Antibody Fv variants against a Paenibacillus BMC domain-containing protein

The starting design was an antibody Fv modelled against a largely helical face of a BMC domain-containing protein from Paenibacillus. All structures and outcomes here were computed, and no affinity was measured.

Target sequence: MSSKQEALGMIETWGIPALIAAADAATKAADVRVMTYEMVDAGIVTLYLVGDVSSVQAAVDAGRSAAERVGKLLHTHVIARPDSQLRARLLGDSD

Starting design: VH: QITLKESGPTLVKPTQTLTLTCTVSGFSLTSYVVHWIRQPPGKALEWLGVIYPGDYKRYNAAFMSRLTITKDNSKNQVVLTMNNMDPVDTATYYCARSEFLTPTFEYWGQGTLVTVSS VL: DIQMTQSPSSLSASVGDRVTITCKASQDIRYRLAWYQQKPGKAPKLLIYDASSRFTGVPDRFSGSGYGTDFTFTISSLQPEDIATYFCQQYYDTPRTFGQGTKLEIK

Computed backbone of the complex, before any changes:
């Protein structure tokens, strides 16, 4: 029995329409789960995705392209092996 | 406690406009999304549309020419307006809450039956 | 639109029986499928999401499986309170679409 750690993907956009387009494209491109989102300041939103690293990379790439077509993409990032404190913070905050 | 409740007329004549109000409690319309879904008697549920935080809306293409969804965050209300009603639009109308990006319907209102007849 | 086809349309079973309902999508929806229970005169209740994950408070006797186009919902040991209609729903694409339902009765 092996312990499999999920990679974490992040897509940050200005505005909800671009984030929805990113989430739609990301979840269609690969087997990832939407963990949560954050809204900071007026209109800046971040989508968090989890799955295996290759799936997360493909999903973030697709989400980036979709967000850019719809609105303003700010940042993307993939963490292949997020440390346990980061995973606990994001998962514990998702409810 | 999270609740949603539909209100409005239960009988509408053909060609008239239907207006239904969903009043929500226990959550903020600035944080969660509300959908409208209907169920014709004896038939499958039909998704009508959704309104997101920030007033972004998505509609089922089959209804979008006559469908409007609006909301008032301060009144905790989401409003469905459907023009040019026809007897085939007779259905139980539900409002439902989902997570922002996961459109599974975790909390539903009790529903209201709207009959469209002369 | 993605069509969701359930089978059977109705079924009758005894308390304690294992009940299986299937749902077929008209195209690949990966795991983006939910199952709902609807009792007469009531709104649906969410039971299963992401094909196999139980929603909070849902008894262990309810389970789901599948990926792609073919999905299965199972009640491992039928209880009297499980009389209802059961629906699948895809959330892979817009519009969200539902199966026509399976009416479950107890003998």
């Amino acid at each position: 029995m092996s312990s499999k750690q999920e990679a974490l993907g992040m897509i940050e956009t200005w505005g909800i329409p671009a984030l929805i387009a990113a989430a739609d494209a990301a979840t269609k491109a690969a087997d990832v789960r939407v963990m949560t989102y954050e809204m900071v300041d007026a209109g800046i939103v971040t989508l968090y995705l989890v799955g295996d690293v290759s799936s997360v990379q493909a999903a973030v790439d697709a989400g980036r392209s979709a967000a850019e077509r719809v609105g303003k993409l700010l940042h993307t990032h993939v963490i292949a092996r997020p440390d346990s404190q980061l995973r606990a913070r994001l998962l514990g905050d998702s409810d | 406690q999270i609740t949603l409740k539909e209100s409005g007329p239960t009988l509408v004549k053909p060609t008239q406009t239907l207006t239904l109000t969903c009043t929500v409690s226990g959550f903020s319309l600035t944080s969660y999304v509300v959908h409208w879904i209907r169920q014709p008697p004896g038939k499958a549920l039909e998704w009508l549309g959704v309104i997101y935080p920030g007033d972004y809306k998505r509609y089922n293409a089959a209804f979008m020419s006559r469908l409007t969804i609006t909301k008032d965050n301060s009144k905790n209300q989401v409003v469905l307006t459907m023009n040019n009603m026809d007897p085939v639009d007779t259905a139980t109308y539900y409002c439902a809450r989902s997570e922002f990006l996961t459109p599974t319907f975790e909390y539903w209102g009790q529903g209201t039956l709207v009959t469209v007849s002369s | 639109d993605i069509q969701m086809t359930q089978s059977p349309s109705s079924l009758s079973a005894s308390v304690g029986d294992r009940v299986t309902i299937t749902c077929k999508a008209s195209q690949d929806i990966r795991y983006r499928l939910a199952w709902y229970q609807q009792k007469p005169g009531k709104a649906p209740k969410l039971l299963i999401y992401d094909a196999s994950s139980r929603f909070t408070g849902v008894p262990d006797r309810f389970s789901g499986s599948g990926y792609g186009t073919d999905f299965t919902f199972t009640i491992s040991s039928l209880q009297p309170e499980d009389i209802a209609t059961y629906f699948c729903q895809q959330y892979y694409d817009t519009p969200r679409t539902f199966g026509q339902g399976t009416k479950l009765e107890i003998k």

HC and LC mark the binder's heavy and light chains, each numbered sequentially rather than by an antibody scheme. HC Y52, Y56, F100 and L101 covered a hydrophobic patch formed by target I16, P17, I20, A23, V34 and Y37. LC R30, Y31, R32, Y67, Y92 and D93 met a more polar stretch around target T27, K28 and D31. Each variant was built on the best design so far, called the baseline.

1. LC Y31->W + LC R32->L changed two CDR-L1 neighbours. The tyrosine had rested on target D31 and hydrogen-bonded to the backbone of target V32, while the arginine lay against target T27. Predicted affinity trailed the baseline's by a wide margin. No reliable pose emerged, so contacts could not explain the loss.

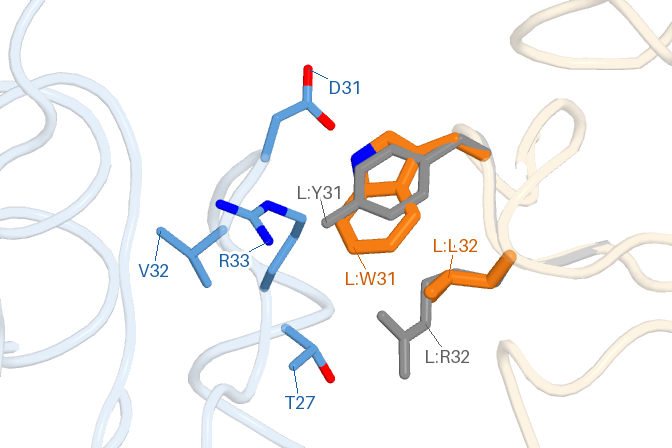
LC Y31->W + LC R32->L overlaid on the earlier pose near target T27, D31, V32 and R33, with old side chains gray, new ones orange and target residues blue. Here and below, any dashes link polar atoms that lie close in one sampled model; only those that persist from model to model count as bonds in the text.

2. HC Y56->Q + HC L101->I + LC D93->Q spanned both patches. The tyrosine had covered target I16, P17 and I20, the leucine had met target I20, A23 and V34, and the aspartate had formed a salt bridge with target K28. Against the baseline, modelled binding was far weaker. The binder could not be placed with confidence, and no single change could be blamed.

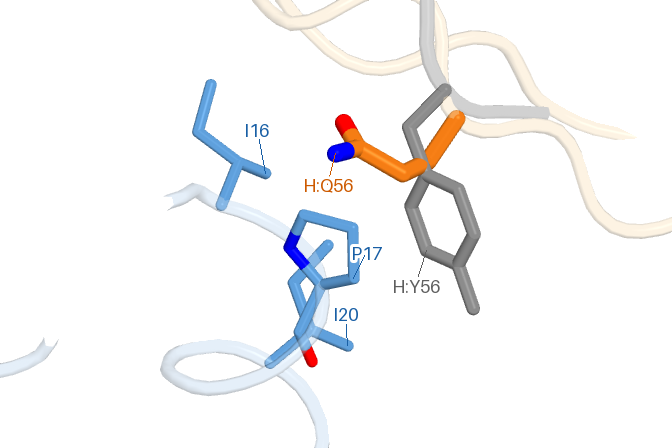
HC Y56->Q overlaid on the earlier pose beside target I16, P17 and I20.

3. HC F100->L + LC Y92->H replaced a CDR-H3 ring touching target I16 and Y37 and a CDR-L3 ring touching target K28. Binding was expected to decrease relative to the baseline. The pose was uncertain, leaving lost aromatic packing as only a possible reason.

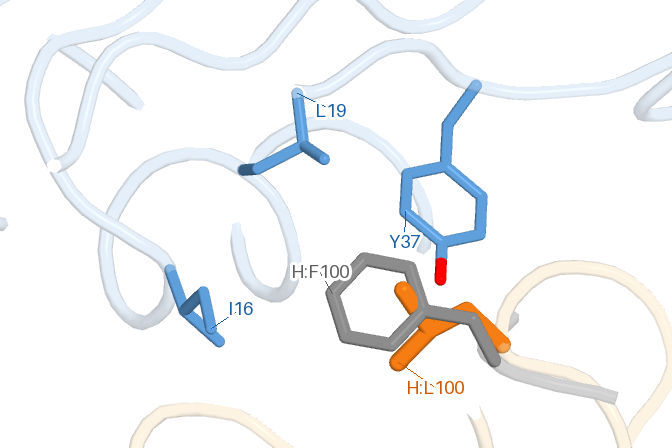
HC F100->L overlaid on the earlier pose beside target I16, L19 and Y37.

4. HC Y32->L + HC R58->I changed a CDR-H1 tyrosine with no steady target contact and a CDR-H2 arginine that grazed target I20. The prediction classed the variant as affinity-enhancing, and it became the baseline. Neither new residue touched the target consistently, so the contacts did not explain the gain.

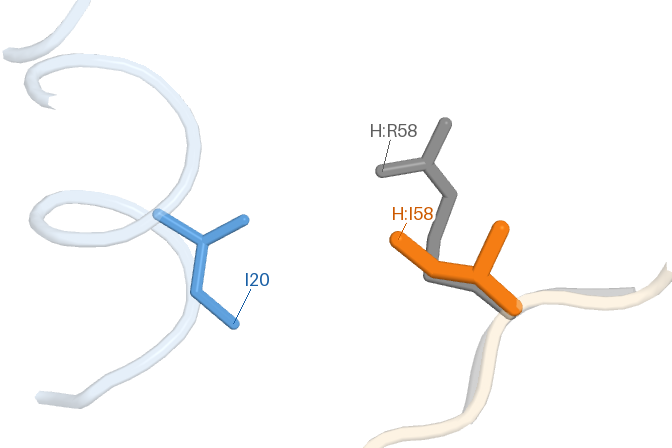
HC R58->I near target I20.

5. LC Y31->F removed the hydroxyl from a residue that lay against target D31 and R33 and hydrogen-bonded to the backbone of target V32. Computed affinity was higher than the baseline's, and the change was kept. The phenylalanine still rested on target D31, without the hydrogen bond. That bond may not have repaid the cost of stripping water from the hydroxyl.

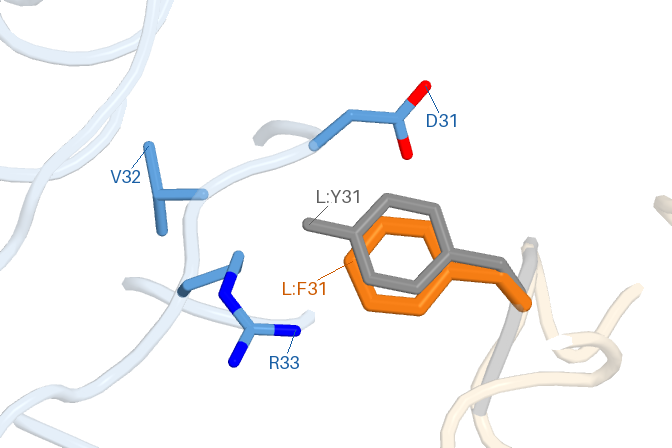
LC Y31->F beside target D31, V32 and R33.

6. LC R30->N + LC Y92->R removed one arginine and introduced another. LC R30 had bonded to the backbone of target K28 and A29, touched A30 and paired with D31, while LC Y92 lay along target K28. Predicted affinity fell far short of the baseline's. There was no dependable pose, but a lost salt bridge and a new positive charge beside target K28 were both plausible causes.

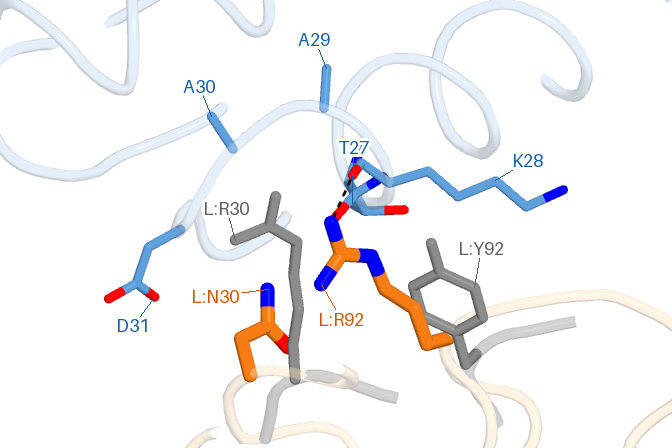
LC R30->N + LC Y92->R beside target T27 through D31.

7. HC T102->L + LC F31->Y enlarged a CDR-H3 residue that brushed target V34 and restored the hydroxyl to the ring on target D31. Modelled binding was weaker than the baseline's. The leucine packed against target V34, and the tyrosine stayed on target D31 without regaining its hydrogen bond. Variant 5 suggested that the hydroxyl contributed, though the leucine's effect remained unknown.

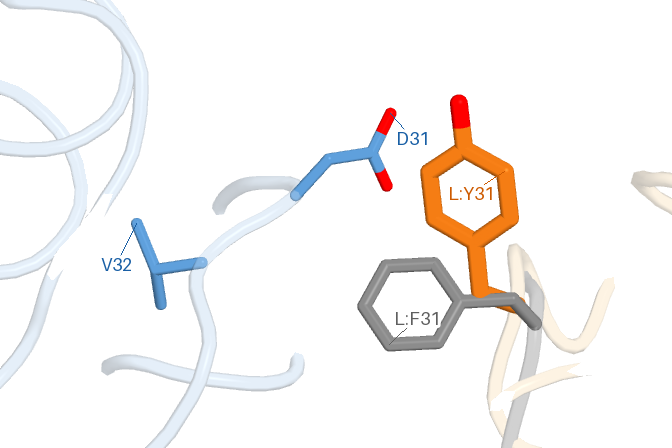
LC F31->Y beside target D31 and V32.

8. HC P53->I + HC Y56->V + LC D93->N altered a CDR-H2 proline on target I16, the tyrosine over target I16, P17 and I20, and the aspartate paired with target K28. Binding was expected to drop sharply from the baseline. The isoleucine reached target I16 and Y37, the valine kept only target P17 and I20, and the asparagine hydrogen-bonded to target K28. Losing the ring, the salt bridge or the proline's rigidity may have outweighed any relief of repulsion between LC D93 and target D24.

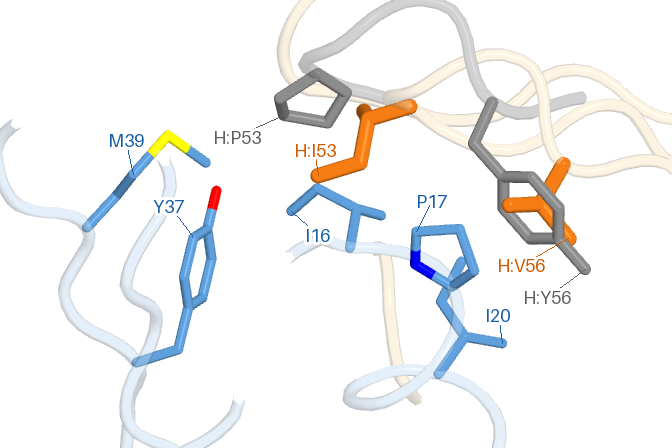
HC Y56->V + HC P53->I near target I16, P17, I20, Y37 and M39.

9. HC P53->F + HC I58->M + LC F31->V changed residues that had, respectively, rested on target I16, grazed target I20 and covered target D31. The variant was predicted to be strongly affinity-reducing. Its placement was unresolved, so the cause stayed open.

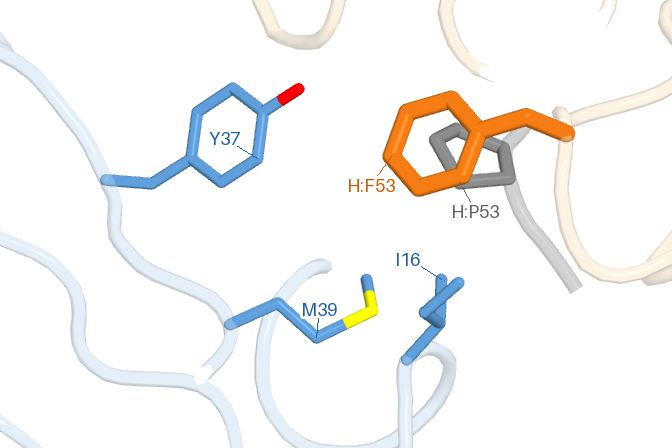
HC P53->F near target I16, Y37 and M39.

10. HC Y52->V + LC R32->I replaced a ring on target I20 and an arginine that, in this baseline, hydrogen-bonded to the backbone of target T27, A30 and V32. Computed affinity was far lower than the baseline's. The valine only skimmed target I20, and the isoleucine only skimmed target T27. HC Y56, F100 and L101 also lost contact with target I20, L19 and L47, respectively, suggesting a wider loosening of the interface.

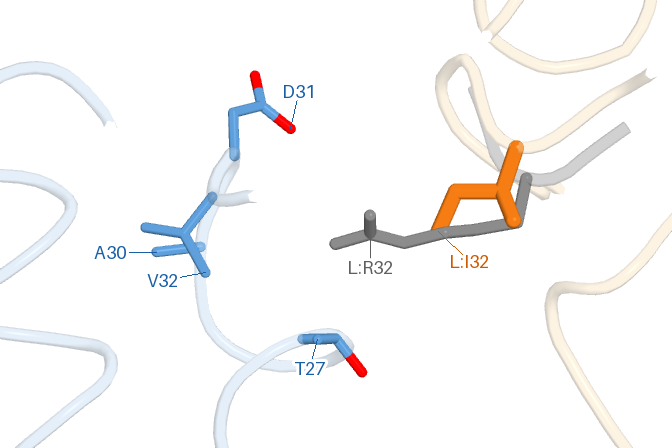
LC R32->I beside target T27, A30, D31 and V32.

11. LC Y92->V shortened the side chain lying along target K28. Its predicted affinity trailed that of the baseline. The valine made only glancing contact with target D24 and K28, probably because it lacked the ring's reach and broad face for the lysine's hydrocarbon stem.

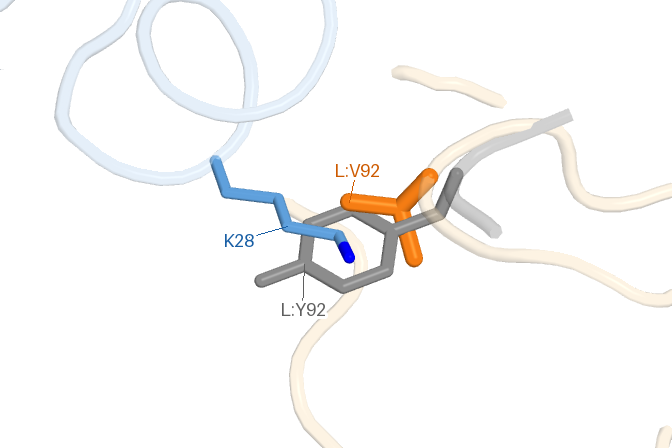
LC Y92->V beside target K28.

12. LC F31->Y + LC R32->W changed the ring on target D31 and the arginine bonded to the backbone of target T27, A30 and V32. Against the baseline, modelled binding was much weaker. No trustworthy pose was found, although tryptophan seemed unlikely to reproduce arginine's spread of hydrogen bonds.

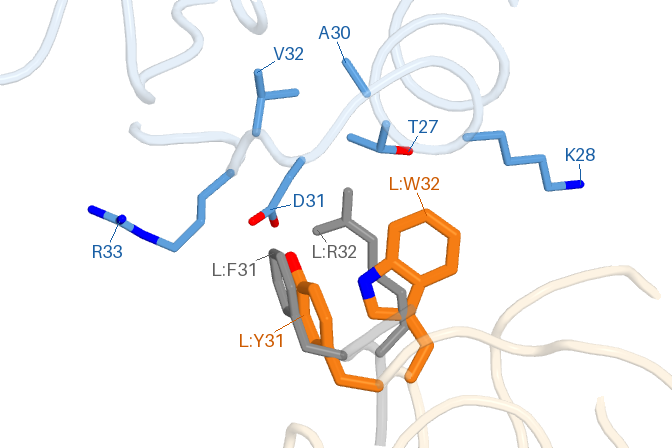
LC R32->W + LC F31->Y near target T27, K28 and A30 through R33.

13. HC Y52->H + LC D50->G changed the ring on target I20 and a CDR-L2 aspartate in faint contact with target R33. Binding was expected to decrease greatly from the baseline. The histidine still met target I20, the glycine had no lasting contact, and LC R32 lost its bond to the backbone of target A30. The aspartate may have helped position that arginine, or the more polar histidine may have suited target I20 poorly.

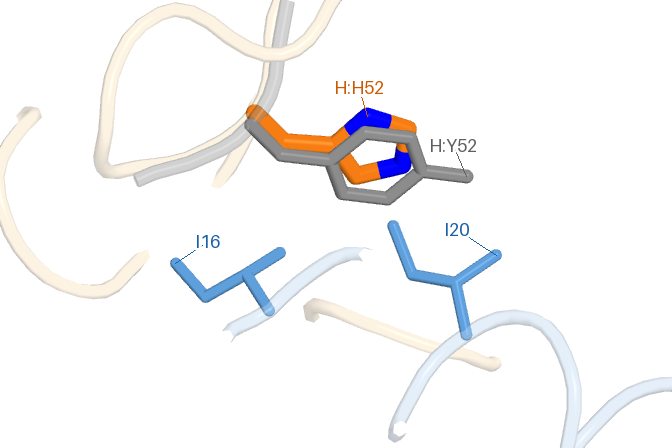
HC Y52->H beside target I16 and I20.

14. HC L101->Y + HC T102->V + HC E106->K all fell in CDR-H3. The leucine had touched target I20, A23, V34 and L47, the threonine had brushed target V34, and the glutamate had no steady contact. The prediction classed the variant as affinity-enhancing, and it became the baseline. The tyrosine lay on target I20, A23 and D24 and hydrogen-bonded to D24, the valine packed against target V34, and the lysine grazed target D95. HC F100 also gained contact with target L47. The new hydrogen bond and rearranged nonpolar packing probably helped, but no change was tested alone.

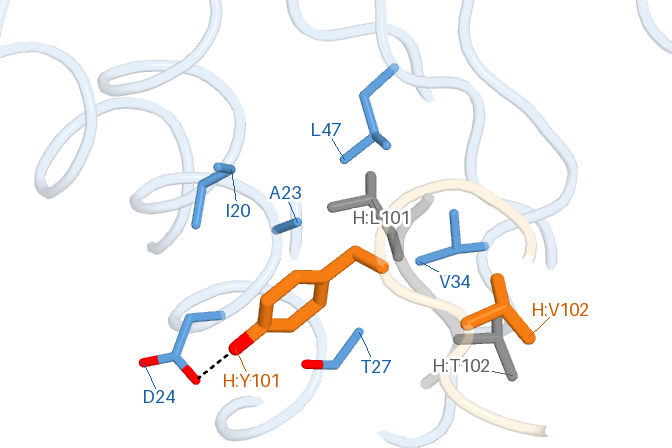
HC L101->Y + HC T102->V near target I20, A23, D24, T27, V34 and L47.

15. LC R30->F replaced the arginine that bonded to the backbone of target K28 and A29 and paired with target D31. Computed affinity was far lower than the baseline's. The pose was unreliable, but this lone change suggested that the site depended on charge or hydrogen-bond donors, both of which phenylalanine lacks.

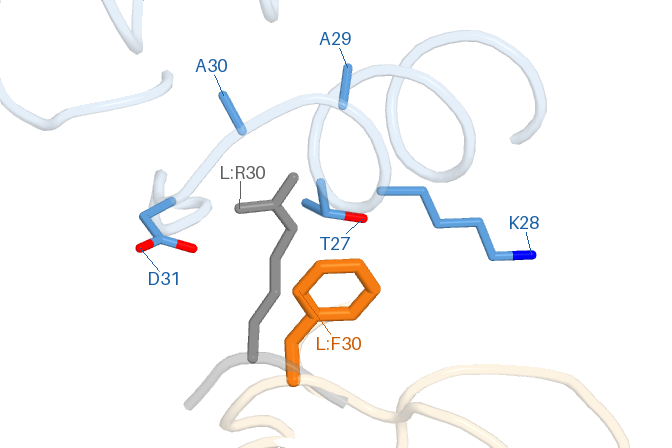
LC R30->F beside target T27 through D31.

16. HC V102->D + LC R30->N changed the valine on target V34 and the same arginine at target K28, A29 and D31. Predicted affinity lagged far behind the baseline's. The aspartate held no steady contact, and the asparagine only brushed target T27, A30 and D31. LC R32 lost its bonds to the backbone of target T27 and A30, and LC D50 came away from target R33. Asparagine was probably a poor stand-in for the long, charged arginine, and a carboxylate may have been unwelcome beside target V34.

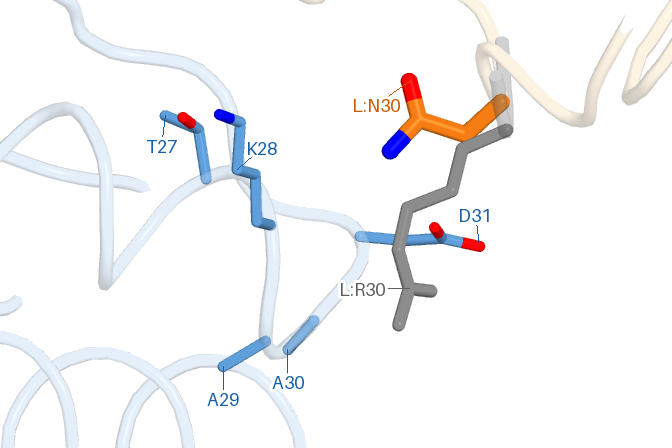
LC R30->N beside target T27 through D31.

The best design was variant 14, carrying HC Y32->L + HC R58->I + HC L101->Y + HC T102->V + HC E106->K + LC Y31->F. It was predicted to bind far better than the start, with a confidently modelled interface.

Final design: VH: QITLKESGPTLVKPTQTLTLTCTVSGFSLTSLVVHWIRQPPGKALEWLGVIYPGDYKIYNAAFMSRLTITKDNSKNQVVLTMNNMDPVDTATYYCARSEFYVPTFKYWGQGTLVTVSS VL: DIQMTQSPSSLSASVGDRVTITCKASQDIRFRLAWYQQKPGKAPKLLIYDASSRFTGVPDRFSGSGYGTDFTFTISSLQPEDIATYFCQQYYDTPRTFGQGTKLEIK

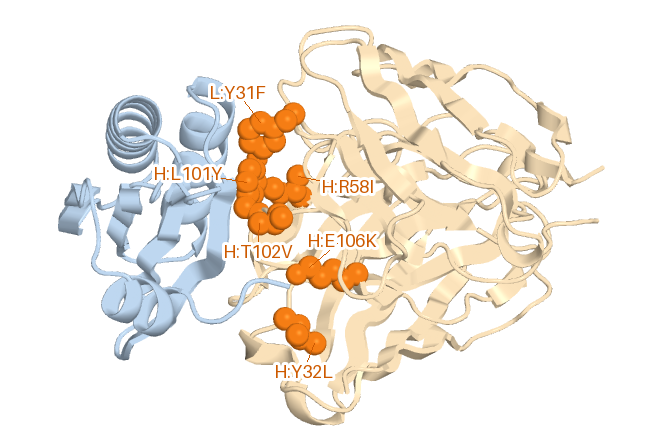
The whole final complex, with the target pale blue, the binder pale orange and side chains that differ from the start as orange spheres.

On the target's polar stretch, the predictions favored arginines at LC 30 and LC 32. Both donated hydrogen bonds to target backbone around the end of a helix, and LC R30 also paired with target D31. Phenylalanine was preferred to tyrosine at LC 31, and tyrosine to valine at LC 92, where it shared target K28 with the salt bridge from LC D93. Single changes supported the preferences at LC 30, 31 and 92, while all others rested on combined changes.

On the hydrophobic patch, the predictions favored aromatic rings at HC 52, 56 and 100, a tyrosine at HC 101 that could both pack and reach target D24, and valine at HC 102 against target V34. They disfavored variants that replaced either CDR-L1 arginine, shrank the interface rings, removed HC P53, neutralized LC D50 or D93, or placed an acid beside target V34.